# Mutating a nanobody against a gene transfer agent family protein

The target is a gene transfer agent family protein from Asticcacaulis.

Target sequence: MSASDTPLINKARGEVVACIGGKDLRLCVTLKALAELETHFDVTGFEALAAKLATMGAKDVWAVLKALVLDEIELPVLHISLAEAIEAIVAAFRAMNDD

Starting nanobody, numbered sequentially: QVQLQESGGGLVQAGGSLRLSCAASGRTRFILATGWYRQAPGKEREFVATILVGGDTEYADSVKGRFTISRDNAKNTVYLQMNSLKPEDTAVYYCAAGVPFDLGRPVTDAAKYDYWGQGTQVTVSS

Predicted structure:
Amino acid sequence: MSASDTPLINKARGEVVACIGGKDLRLCVTLKALAELETHFDVTGFEALAAKLATMGAKDVWAVLKALVLDEIELPVLHISLAEAIEAIVAAFRAMNDD
Amino acid sequence: QVQLQESGGGLVQAGGSLRLSCAASGRTRFILATGWYRQAPGKEREFVATILVGGDTEYADSVKGRFTISRDNAKNTVYLQMNSLKPEDTAVYYCAAGVPFDLGRPVTDAAKYDYWGQGTQVTVSS
Repeated sequence: MSASDTPLINKARGEVVACIGGKDLRLCVTLKALAELETHFDVTGFEALAAKLATMGAKDVWAVLKALVLDEIELPVLHISLAEAIEAIVAAFRAMNDD
Repeated sequence: QVQLQESGGGLVQAGGSLRLSCAASGRTRFILATGWYRQAPGKEREFVATILVGGDTEYADSVKGRFTISRDNAKNTVYLQMNSLKPEDTAVYYCAAGVPFDLGRPVTDAAKYDYWGQGTQVTVSS
């Protein structure tokens, strides 16, 4: 039985791996990602951003996903299901609470 | 892991008051919403109230004006002040918290809350 060769969660960074559009991508809520999201939602500060995230619409899902993806890749919108995008976003933010 | 512990339930007469507490422990660094749900015997779990990290609140119509949800960030605790209690409020009350993202659904959808307490019984007698 081999040890895990591909860690799905890096507790020190909060990285997760998600399969999105047929590709395994790494996501993380970085300070850069948070700043990009503040710009997208036109808010300042964590509480205001959190409120926007809680009620975001379909047009926002793409922007949030792109901000979280660590890999340098162009994500074709039409090849990503809404459900898998939301699950990936949730996993990335949930990782901030994991050990 | 994130753990939620409810307290403050009990038996109270109609017209009375109770305050429920939900204390969060573990790694709770990013929680967007904390709320209360209740379930009476033989009924589906129903939304009661929620509070967002920014302070905005939502209430079920059946409790508006009688219940108040609040947060003490220093204690990492969310409260539900329940006034003017009715026998219909009798239920097990559950604290729920998470990172609820959903499109076209209100943040009140129980399926979007990741962490749940064990529940505390509230019984309102006539």

All structures and binding effects here are computed, and none has been tested experimentally.

## L103I

What happens when the binder's CDR3 residue Leu103 becomes its isomer, isoleucine?

Prediction: Modeled binding is essentially unchanged, so the starting design remains the baseline. Leu103 rests against target Met56, Gly57, Ala58, Val61, Leu82 and Ile86. Isoleucine keeps all but Met56, suggesting that this hydrophobic patch tolerates different branching.

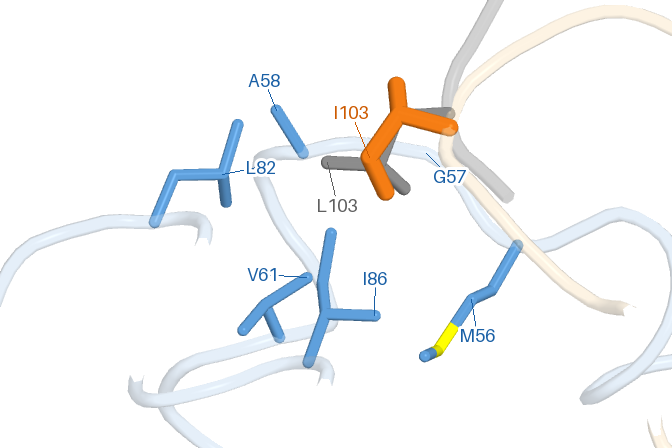
L103I beside target Met56, Val61 and Ile86, with the old side chain gray, the new one orange and target residues blue. Each close-up shows one of several predicted models, with close polar atoms joined by dashes; some don't hold up in repeat predictions, and the text doesn't count them.

## F30T and D114S

Can small hydroxyl side chains replace Phe30 in CDR1 and Asp114 in CDR3?

Prediction: Computed binding is greatly reduced, and no reliable pose emerges. In the baseline, Phe30 nestles among target Phe46, Leu53, Phe93 and Met96, while Asp114 forms a salt bridge with target Arg94. Losing either the ring or the charge could be responsible.

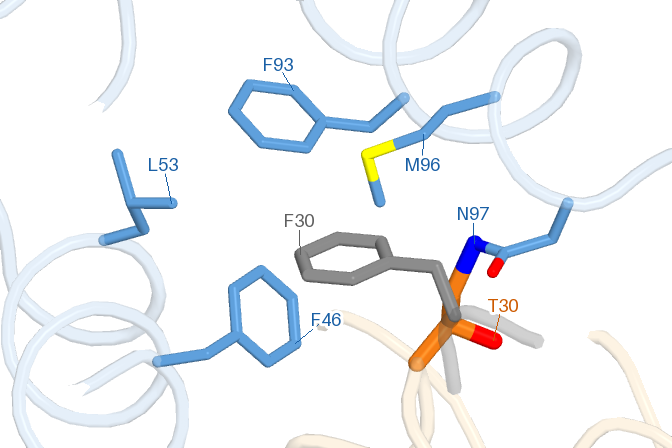
F30T with target Phe46, Leu53, Phe93, Met96 and Asn97.

## L103W and D114E

What if both CDR3 side chains grow?

Prediction: Expected binding is reduced, with the binder's placement uncertain. Tryptophan may crowd the patch that holds Leu103, or the longer glutamate may pair less well with target Arg94.

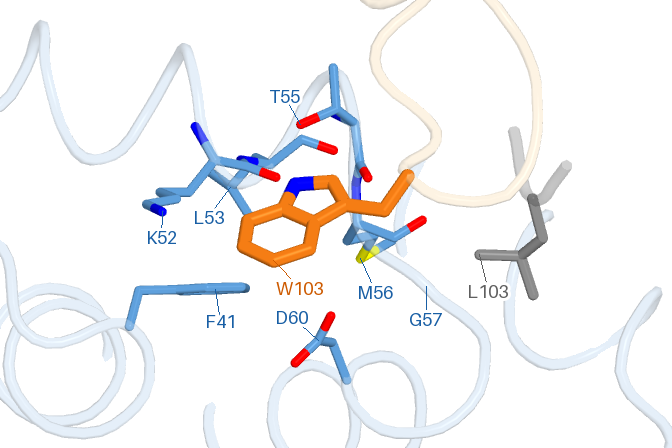
L103W overlaid on the baseline pose, near target Leu53, Met56 and Gly57.

## R27T and F101W

How does threonine at CDR1 position 27 combine with a larger ring at CDR3 position 101?

Prediction: Modeled binding stays about the same, and neither mutation is kept. Trp101 retains phenylalanine's contacts with target Met56, Ile89 and Val90, adds Leu53 and Phe93, and hydrogen-bonds to the Leu53 backbone. Meanwhile, binder position 27 loses target Asn97 and Leu103 loses target Ala58, possibly offsetting those gains.

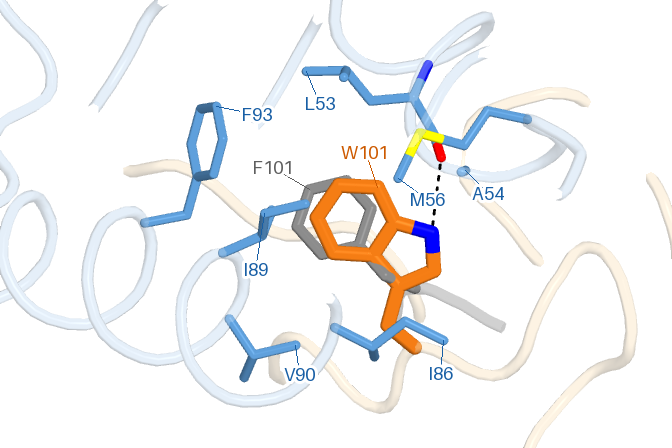
F101W among target Leu53, Met56, Ile89, Val90 and Phe93.

## F30T and D114Y

What if threonine at binder position 30 comes with tyrosine at 114?

Prediction: The mutant shows greatly reduced computed binding and no dependable pose. Again the ring beside target Phe93 and the charge facing target Arg94 disappear together. F30T is common to both mutants but is never tested alone.

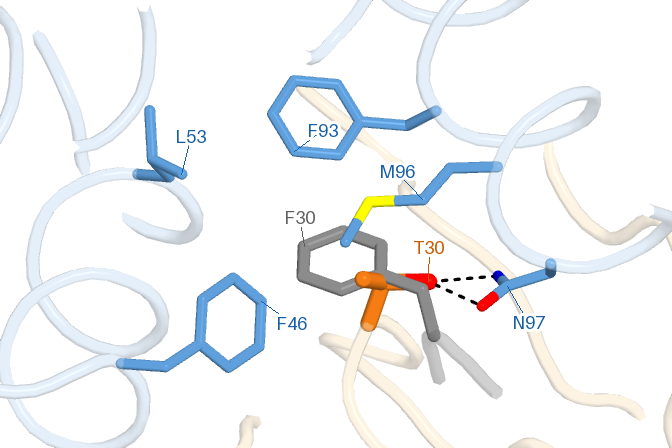
F30T facing target Phe46, Leu53, Phe93 and Met96.

## I31N

Does it matter if Ile31 in CDR1 becomes polar asparagine?

Prediction: Modeled binding is sharply reduced, leaving the pose unresolved. Ile31 only grazes target Asn97, so its contacts do not explain this. It may instead support the loop carrying Phe30.

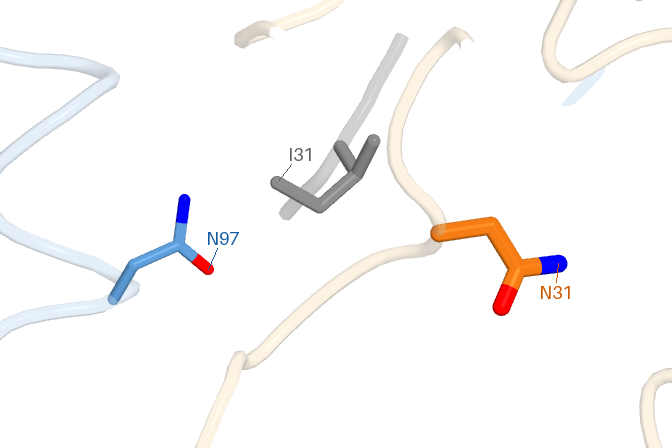
I31N overlaid on the baseline pose, beside target Asn97.

## L103N and Y115R

How does CDR3 respond to asparagine at 103 and arginine at 115?

Prediction: This pair reduces expected binding and yields no trustworthy pose. An amide probably suits Leu103's hydrophobic patch poorly. Tyr115 only brushes target Arg94 and Asn97, though a positive charge near Arg94 could also contribute.

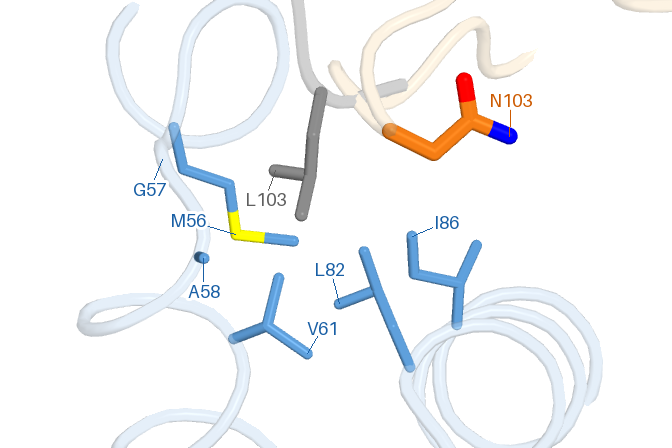
L103N with target Met56, Val61, Leu82 and Ile86.

## R29K and F30N

What follows when neighboring CDR1 residues become lysine and asparagine?

Prediction: Computed binding falls steeply, and the binder cannot be placed reliably. Arg29 hydrogen-bonds to target Asn97 through its backbone, which lysine could also do. Removing Phe30's ring is the likelier cause, although this mutant does not isolate it.

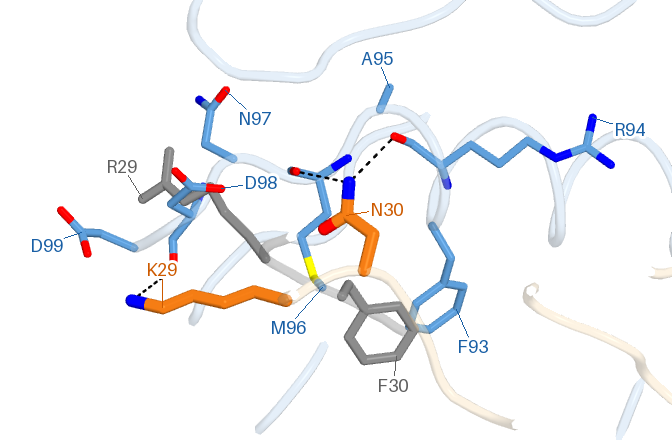
F30N and R29K near target Phe93, Met96 and Asn97.

## F101R

Can arginine stand in for Phe101 in CDR3?

Prediction: This mutation alone greatly reduces modeled binding, with no convincing pose. Phe101 lies against target Met56, Ile89 and Val90, whose nonpolar side chains probably cannot compensate for burying a charge.

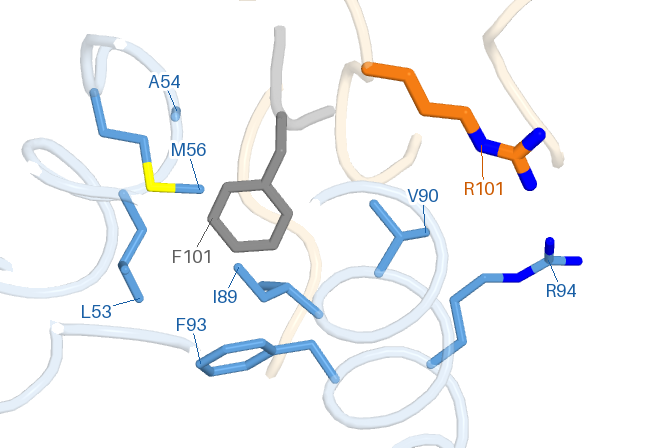
F101R beside target Met56, Ile89, Val90 and Phe93.

## R29L and P100I

What do branched hydrophobic residues do at CDR1 position 29 and CDR3 position 100?

Prediction: Expected binding is improved, and this mutant becomes the baseline. Position 29 trades its backbone hydrogen bond to target Asn97 for packing against target Phe46. Ile100 just reaches target Ala54, whereas proline had no stable contact, and binder Asp102 gains a backbone-to-backbone hydrogen bond with Ala54. Removing proline may let the loop settle closer, but either mutation could account for the gain.

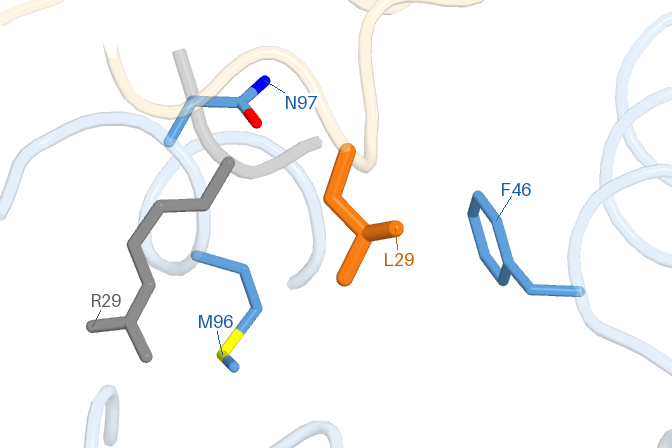
R29L with target Phe46, Met96 and Asn97.

## V99I

What does an extra carbon do at CDR3 position 99?

Prediction: It reduces computed binding, so valine stays. Both side chains touch target Val90, Phe93 and Arg94. Elsewhere, binder Phe30 gains target Leu34 and Leu49 but loses its backbone hydrogen bond to Asn97, and binder Asn73 loses a hydrogen bond to target Glu47. The added bulk may shift how the binder sits.

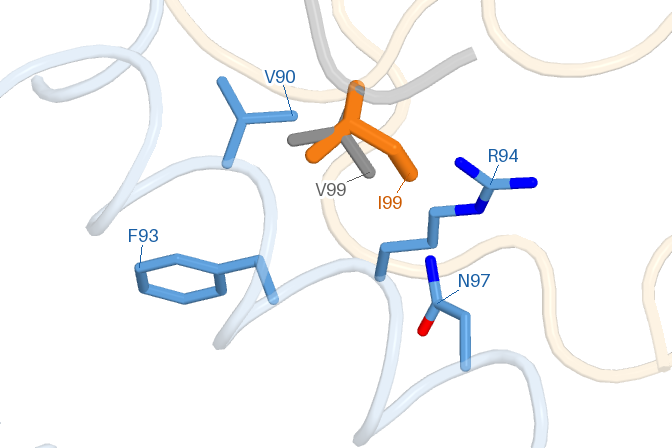
V99I against target Val90, Phe93 and Arg94.

## D102R and K112Q

Suppose CDR3 reverses its charge at 102 and becomes neutral at 112?

Prediction: Modeled binding improves, and both mutations join the baseline. Arg102 keeps the backbone bond with target Ala54, while position 112 has no lasting target contact before or after. Binder Leu29 moves from target Phe46 to Asn97, and Arg27 and Asp114 lose packing against target Asn97 and Arg94, respectively. These contacts do not readily explain the gain.

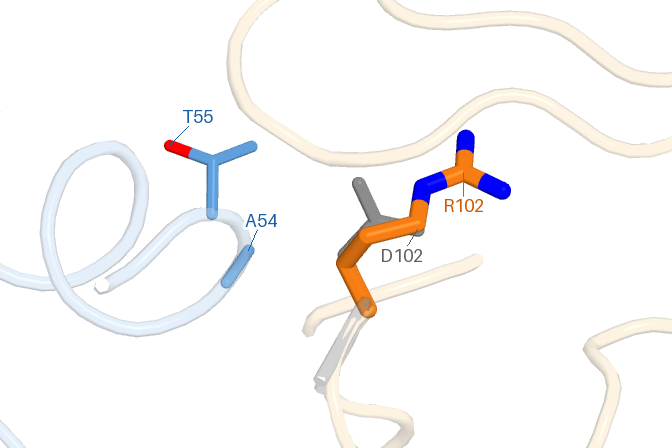
D102R beside target Ala54 and Thr55.

## I31V and F101R

How does this baseline take valine at 31 together with arginine at 101?

Prediction: Expected binding is greatly reduced, and the pose is uncertain. Ile31 only skims target Asn97, whereas the baseline's Phe101 contacts target Leu53, Met56, Ile89, Val90 and Phe93. Given its earlier effect alone, F101R is the probable cause.

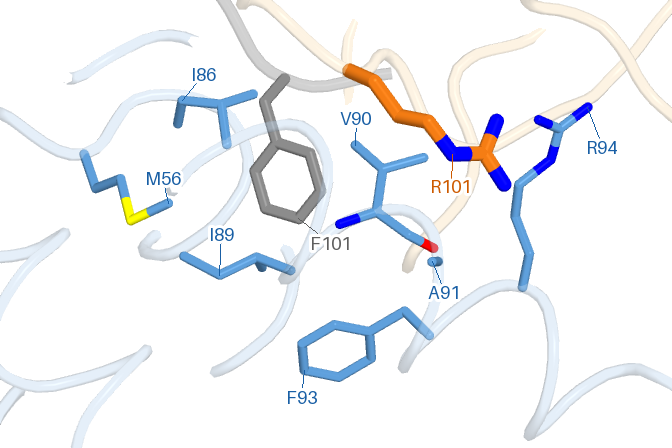
F101R overlaid on the baseline pose, near target Met56, Ile89, Val90 and Phe93.

## A111G

What if Ala111 in CDR3 gives up its methyl group?

Prediction: The result is improved computed binding, and glycine is carried forward. Alanine makes only slight contact with target Arg94, whereas Gly111 hydrogen-bonds to it through the backbone. Glycine's flexibility may permit that geometry.

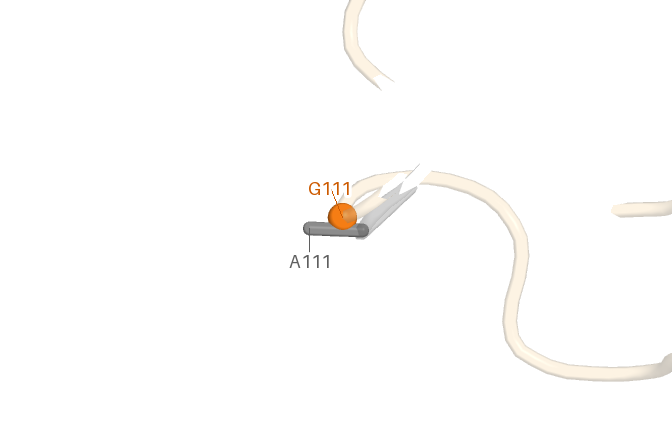
A111G, with no target residue close enough to be drawn.

## L103S

How does a small, polar serine fare at binder position 103?

Prediction: Modeled binding is reduced, so leucine remains. Serine hydrogen-bonds to the backbone of target Met56 but gives up leucine's packing against Met56, Gly57 and Ile86. The new bond apparently does not repay that loss.

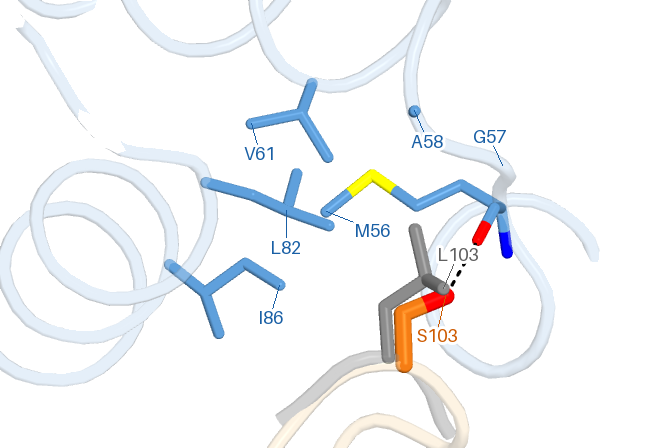
L103S near target Met56, Gly57 and Ile86.

## L32I and L52D

What comes of isoleucine at CDR1 position 32 and aspartate at CDR2 position 52?

Prediction: Expected binding is strongly reduced, and neither mutation is kept. Ile32 preserves leucine's contacts with target Ala50 and Ala54, but position 52 loses Ala54. Binder Arg27 and Leu29 also lose their interactions with target Asn97, and Phe30 loses target Phe46. Placing a charge beside a nonpolar surface seems the likelier cause, though it is not tested separately.

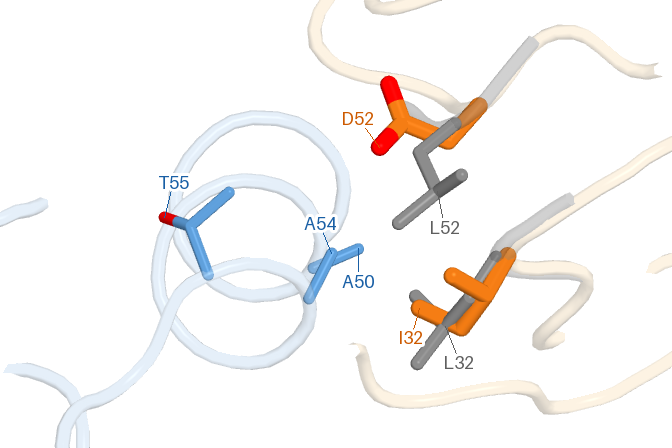
L32I and L52D beside target Ala50, Ala54 and Thr55.

## What this target wants from a binder

The best design carries R29L, P100I, D102R, A111G and K112Q. Its predicted binding is greatly improved over the start, and its interface is modeled with confidence.

Final sequence: QVQLQESGGGLVQAGGSLRLSCAASGRTLFILATGWYRQAPGKEREFVATILVGGDTEYADSVKGRFTISRDNAKNTVYLQMNSLKPEDTAVYYCAAGVIFRLGRPVTDAGQYDYWGQGTQVTVSS

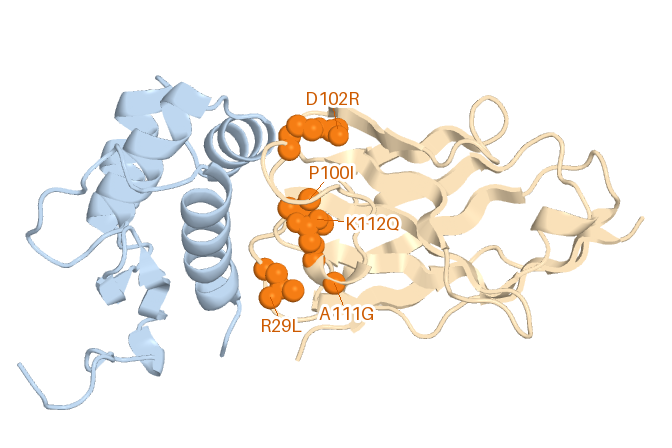
The final complex, with the target pale blue, the binder pale orange and side chains that differ from the start as orange spheres.

The predictions favor a hydrophobic core: binder Phe30 against target Phe46 and Phe93, an aromatic residue at 101 against target Met56, Ile89 and Val90, and leucine or isoleucine at 103 near target Ile86. Valine is preferred to isoleucine at 99, while nonpolar Leu32, Leu52 and Val53 cover target Ala50, Ala51 and Ala54.

Around that core, the favored polar contacts mostly involve backbone atoms, linking binder Arg27 and Phe30 to target Asn97, Arg102 to target Ala54, and Gly111 to target Arg94. Binder Asp114 adds a salt bridge with that same arginine.

The models argue against arginine at binder position 101, serine at 103 and asparagine at 31. Less conclusively, because those mutations come in pairs, they also disfavor small polar residues at 30, aspartate at 52 and replacing Asp114.